Interviewer: The target is the PAH domain of Caenorhabditis elegans paired amphipathic helix protein sin-3: GPPRVDEALAYLRVIKSTFSSDVPVYHRFLEIMKDFRAQRIETPDVIEQVAELLYDSPELVLGFNTFLPTG

The starting nanobody, numbered sequentially rather than by an antibody scheme, is: EVQLVESGGGVVQPGGSLRLSCAASGFYVRLYAMHWVRQAPGKGPEWVSSIRFKGGTTLYADSVKGRFTISRDNSKNTLYLQMNSLRPEDTALYYCARTIAGARSGRYSPRSFDYSSQGTLVTVSS

Here is the predicted structure of the unmutated complex.
Amino acid sequence: GPPRVDEALAYLRVIKSTFSSDVPVYHRFLEIMKDFRAQRIETPDVIEQVAELLYDSPELVLGFNTFLPTG
Amino acid sequence: EVQLVESGGGVVQPGGSLRLSCAASGFYVRLYAMHWVRQAPGKGPEWVSSIRFKGGTTLYADSVKGRFTISRDNSKNTLYLQMNSLRPEDTALYYCARTIAGARSGRYSPRSFDYSSQGTLVTVSS
Repeated sequence: GPPRVDEALAYLRVIKSTFSSDVPVYHRFLEIMKDFRAQRIETPDVIEQVAELLYDSPELVLGFNTFLPTG
Repeated sequence: EVQLVESGGGVVQPGGSLRLSCAASGFYVRLYAMHWVRQAPGKGPEWVSSIRFKGGTTLYADSVKGRFTISRDNSKNTLYLQMNSLRPEDTALYYCARTIAGARSGRYSPRSFDYSSQGTLVTVSS
């Protein structure tokens, strides 16, 4: 498969590790991704929610953008 | 199970104040955008106020700016609406809501709320 799958998994492991002491944040991130995959929210909403959720980790916000279809 | 239970409604004279509470269970209010919505008799729902989850940025409808204050207490998992300088046109059923959609659009439609409380009646009359 494309190397983007491995990059996505590595990114998820970083998110999980970063929030190991605040597990609800990690679970909320997974919930946002689930809502996006189910088309309950659109790309602009995903970007906004992830940026707000990961406010204190701007590097993680930037890393997330590389996996979006248009941004 | 996600639940939102509000309280604090009642009858108050014009110029008076009330504080509404919305206790949440099944999720952490600190991780979601939260909203107050009102519905006056014979009218559709009107968005009143929102609070974003991380930075706590607050937004208000023009009709309530300067009079109402949204806040939350993350330790009690509770959302609040402080209503001051109440007017007869503030009479409505007030309910709190959680959104799936973010605050990016600046507008919150009923389709964007995944959970809402049942509502508490506020009546402003002399």

All structures and binding outcomes here come from computation, not measurement.

What happens with binder mutations R52Y and F53R in CDR2, plus I100W in CDR3?

Designer: The mutant ranks far lower, with no reliable pose. Originally, R52 forms salt bridges with target E48 and E52, F53 rests against target E52 and L53, and I100 meets target R40 and I41. Disturbing any of these could be responsible.

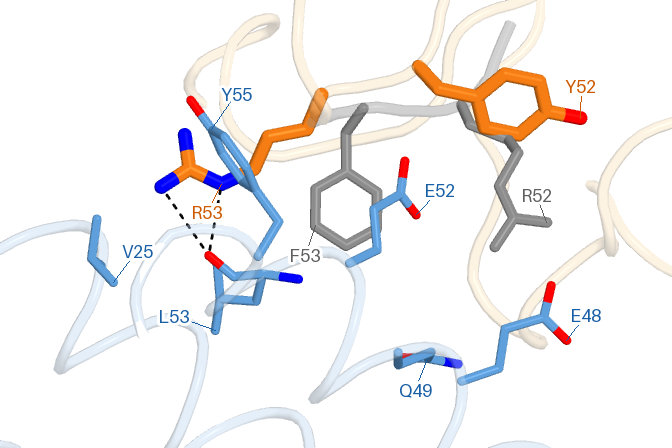
Binder F53R and R52Y, old side chains gray and new ones orange, with target V25, E48, Q49, E52, L53 and Y55 in blue. Only one of the repeated predictions is pictured each time, with dashes for its possible hydrogen bonds; the text goes by what most predictions agree on, which may be fewer bonds.

Interviewer: What about R104S, in CDR3?

Designer: It underperforms the start in silico. Arginine lies against target P44 and E48, whereas serine only hydrogen-bonds to E48. New contacts appear elsewhere, but apparently do not offset losses that include binder R52's salt bridge to target E48.

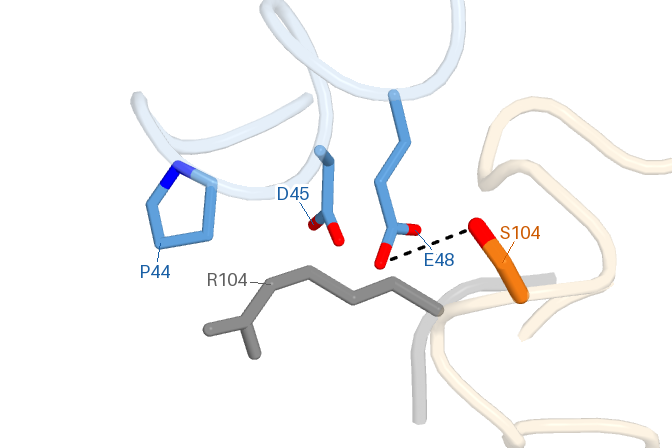
Binder R104S with target P44, D45 and E48.

Interviewer: And Y28V in CDR1, with I100R and P110L?

Designer: That is expected to be a much weaker binder, so the start remains the working design. Y28 originally touches target P24, I100 touches target R40 and I41, and P110 has no stable partner. Without a dependable mutant pose, the cause stays unclear.

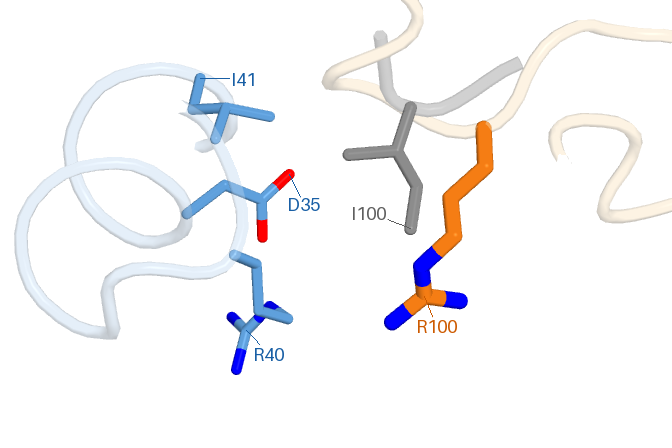
Binder I100R with target D35, R40 and I41.

Interviewer: How do G55R, G102S and S105R fare?

Designer: They rank slightly higher and enter the working design. Where glycine had no lasting contact, R55 forms a salt bridge with target E52 and leans on target Y55. S102 turns a glancing contact with target E48 into packing, while position 105 still lacks a partner. Added positive charge may suit this acidic surface, but no mutation is isolated.

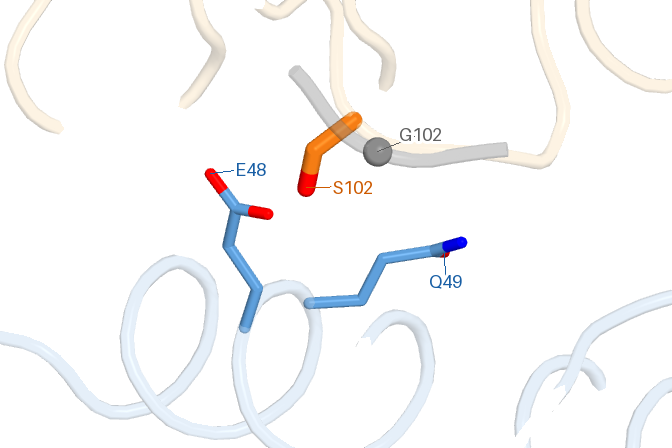
Binder G102S with target E48 and Q49.

Interviewer: What do F53L, K54G and I100R do?

Designer: This mutant outperforms the working design in silico and replaces it. Leucine keeps phenylalanine's contacts with target Q49, E52 and L53, while glycine gives up lysine's packing. R100 trades isoleucine's contacts for salt bridges with target E31 and D35, though it approaches the positive target R40. Evidently I100R is tolerable in this combination.

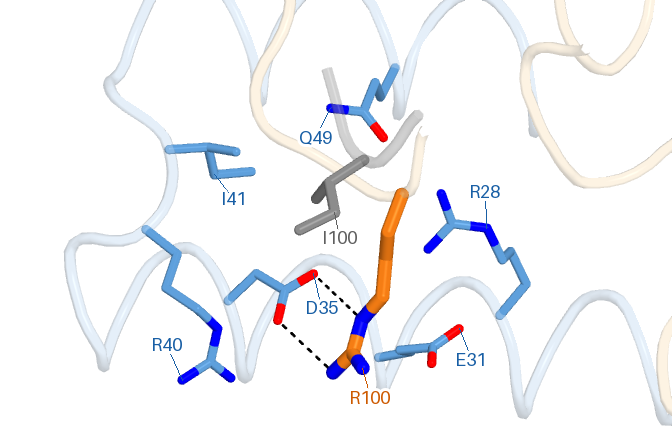
Binder I100R with target R28, E31, D35, R40, I41 and Q49.

Interviewer: How about L53M, T57K and R104G?

Designer: They rank far lower, and the binder's placement becomes uncertain. Glycine cannot keep R104's salt bridge to target D45, and may loosen the loop. But binder L53 was also packed against the target, and T57 grazed target E52, so blame cannot be assigned.

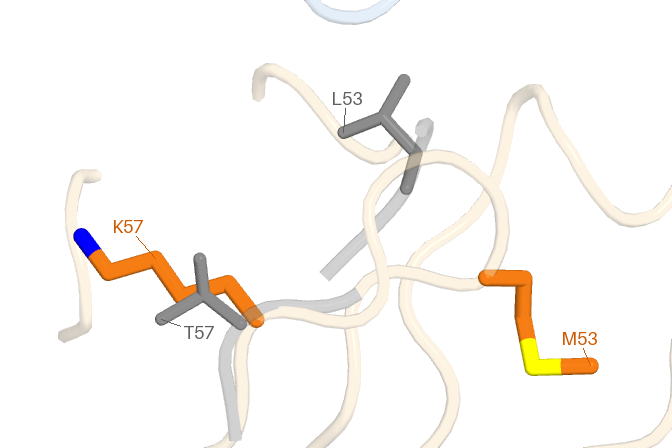
Binder L53M and T57K, with the old binder laid onto the new pose and no target residue close enough to draw.

Interviewer: And G54K, R100H and R104S?

Designer: A weaker binder is expected, so they are dropped. K54 regains packing on target E52 and L53, H100 hydrogen-bonds to target D35 and Q49, and S104 to target E48. However, both arginines' salt bridges disappear, which may outweigh those gains even though binder R105 takes over pairing with target D45.

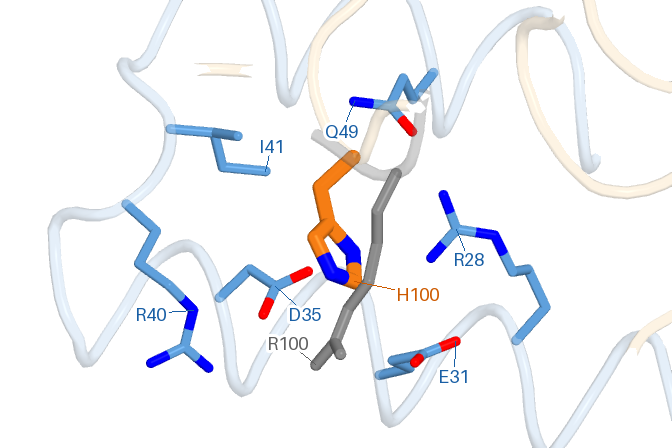
Binder R100H with target R28, E31, D35, R40, I41 and Q49.

Interviewer: What comes of R30F, A101M and A103N?

Designer: The mutant underperforms badly in silico and has no trustworthy pose. Phenylalanine cannot replace R30's salt bridge to target D22. A101 only brushed target I41 and Q49, and A103 had no regular partner, but enlarging them might also disturb CDR3.

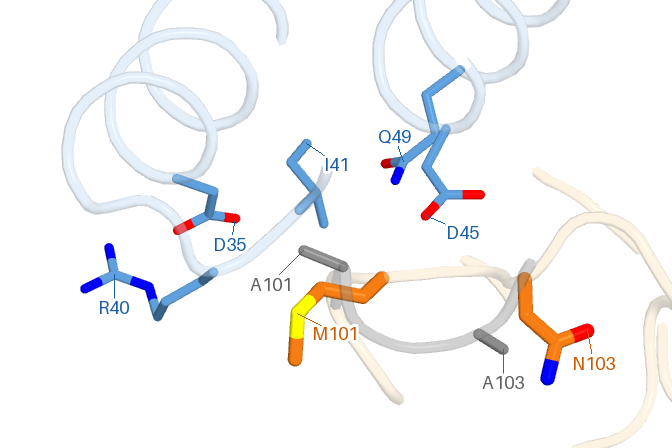
Binder A101M and A103N with target D35, R40, I41, D45 and Q49.

Interviewer: What about R100Y alone?

Designer: It ranks higher and becomes the working design. The salt bridges to target E31 and D35 go, but tyrosine settles against target R40 and I41, and its backbone hydrogen-bonds to target Q49. Packing against R40 plausibly suits this site better than placing a like charge beside it. Tryptophan and histidine appeared only alongside other mutations, so no general preference for rings follows.

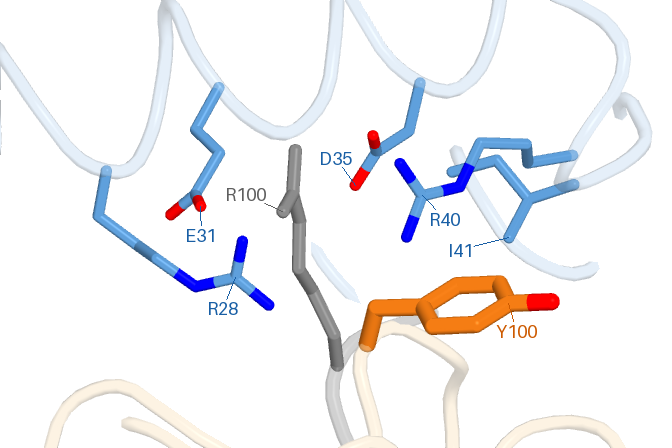
Binder R100Y with target R28, E31, D35, R40 and I41.

Interviewer: And T57V, in CDR2?

Designer: The ranking hardly moves, and threonine stays. Valine is similar in shape but lacks the hydroxyl, and both hydrogen bonds to target E52 give way to a faint contact. Those bonds seem dispensable, or are offset by binder R52's new salt bridge to that glutamate.

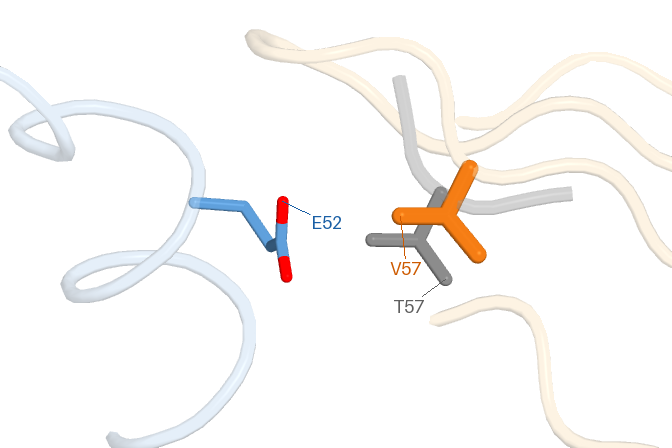
Binder T57V with target E52.

Interviewer: What does R52S do?

Designer: It is expected to give a stronger binder and is carried forward. Arginine lay across target E48 and E52, forming a salt bridge with E48. Serine instead sits against E52 and hydrogen-bonds to it, while binder R105 gains packing on target P44 and D45. A small polar residue may simply fit better here, despite the acidic surroundings.

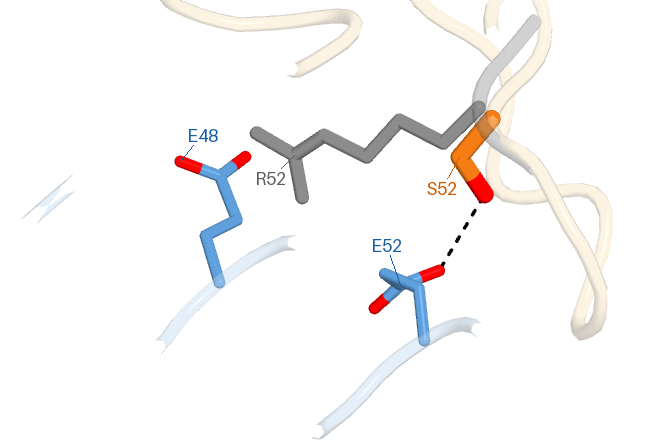
Binder R52S with target E48 and E52.

Interviewer: How do L53M, R104S and R105Y compare?

Designer: They rank about level and are not kept. Methionine retains leucine's partners, and Y105 covers target P44 and D45 as arginine did. S104 replaces a salt bridge to target E48 with hydrogen bonds. Much the same surface stays engaged, although opposing effects could be cancelling.

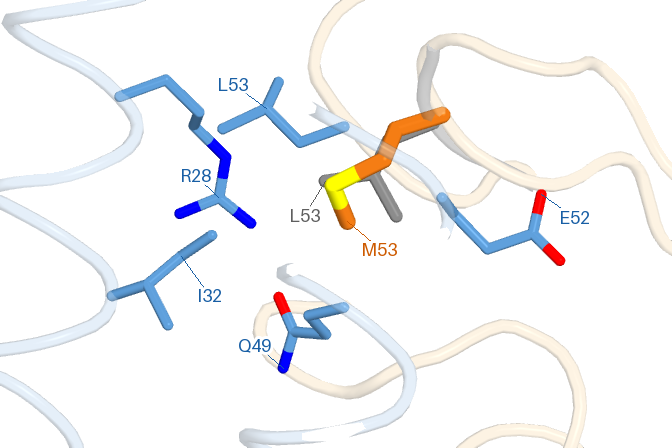
Binder L53M with target R28, I32, Q49, E52 and L53.

Interviewer: What about Y28V by itself?

Designer: It performs about the same in silico, so tyrosine stays. Valine loses the contact with target P24, and binder R104 loses its salt bridge to target E48, suggesting neither is essential here.

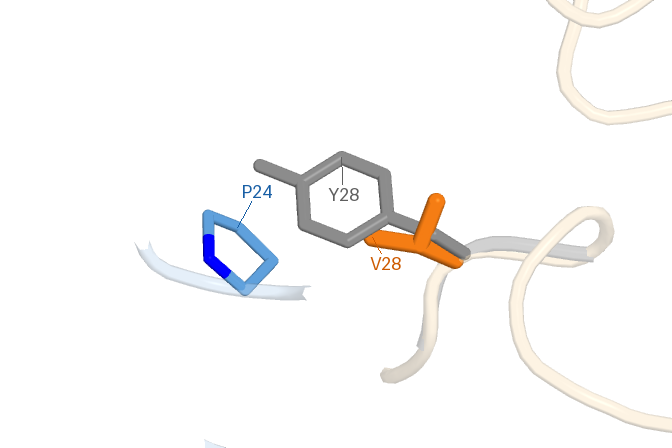
Binder Y28V with target P24.

Interviewer: And L53F?

Designer: That mutant ranks lower. Phenylalanine touches target Q49, E52 and L53 just as leucine does. However, binder S52 loses its packing and R55 its backbone hydrogen bond with target E52, and binder L31 leaves target V25. The rigid ring may displace its neighbours.

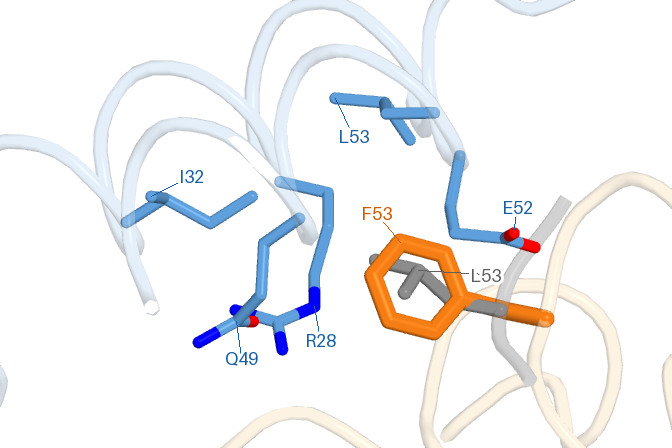
Binder L53F with target R28, I32, Q49, E52 and L53.

Interviewer: Which design is best overall?

Designer: The one carrying R52S, F53L, K54G, G55R, I100Y, G102S and S105R. It ranks far higher than the start and has a confidently predicted interface: EVQLVESGGGVVQPGGSLRLSCAASGFYVRLYAMHWVRQAPGKGPEWVSSISLGRGTTLYADSVKGRFTISRDNSKNTLYLQMNSLRPEDTALYYCARTYASARRGRYSPRSFDYSSQGTLVTVSS

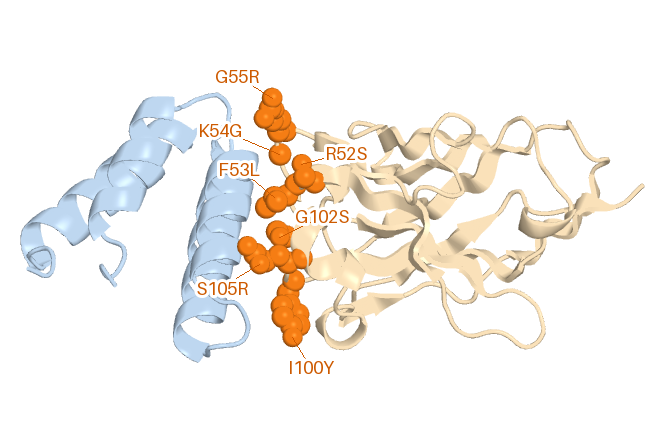
The final complex, target pale blue and binder pale orange, with side chains that differ from the start as orange spheres.

Interviewer: What does this target want from a binder?

Designer: The predictions favor three choices supported by single mutations: tyrosine at binder position 100 against target R40 and I41, a small polar serine at 52 bonding to target E52, and an aliphatic leucine at 53 against target Q49, E52 and L53.

With less direct support, they favor polar or positive binder residues at 55, 102, 104 and 105, along the acidic target stretch from P44 to Y55. In CDR1, R30 pairs with target D22, L31 covers target P24, V25 and R28, and Y32 hydrogen-bonds to target E31, though none is varied alone. Binder positions 28 and 57 tolerate valine.

The predictions disfavor arginine at binder positions 52 and 100 and phenylalanine at 53. At those sites, fit appears to matter more than extra charge or bulk.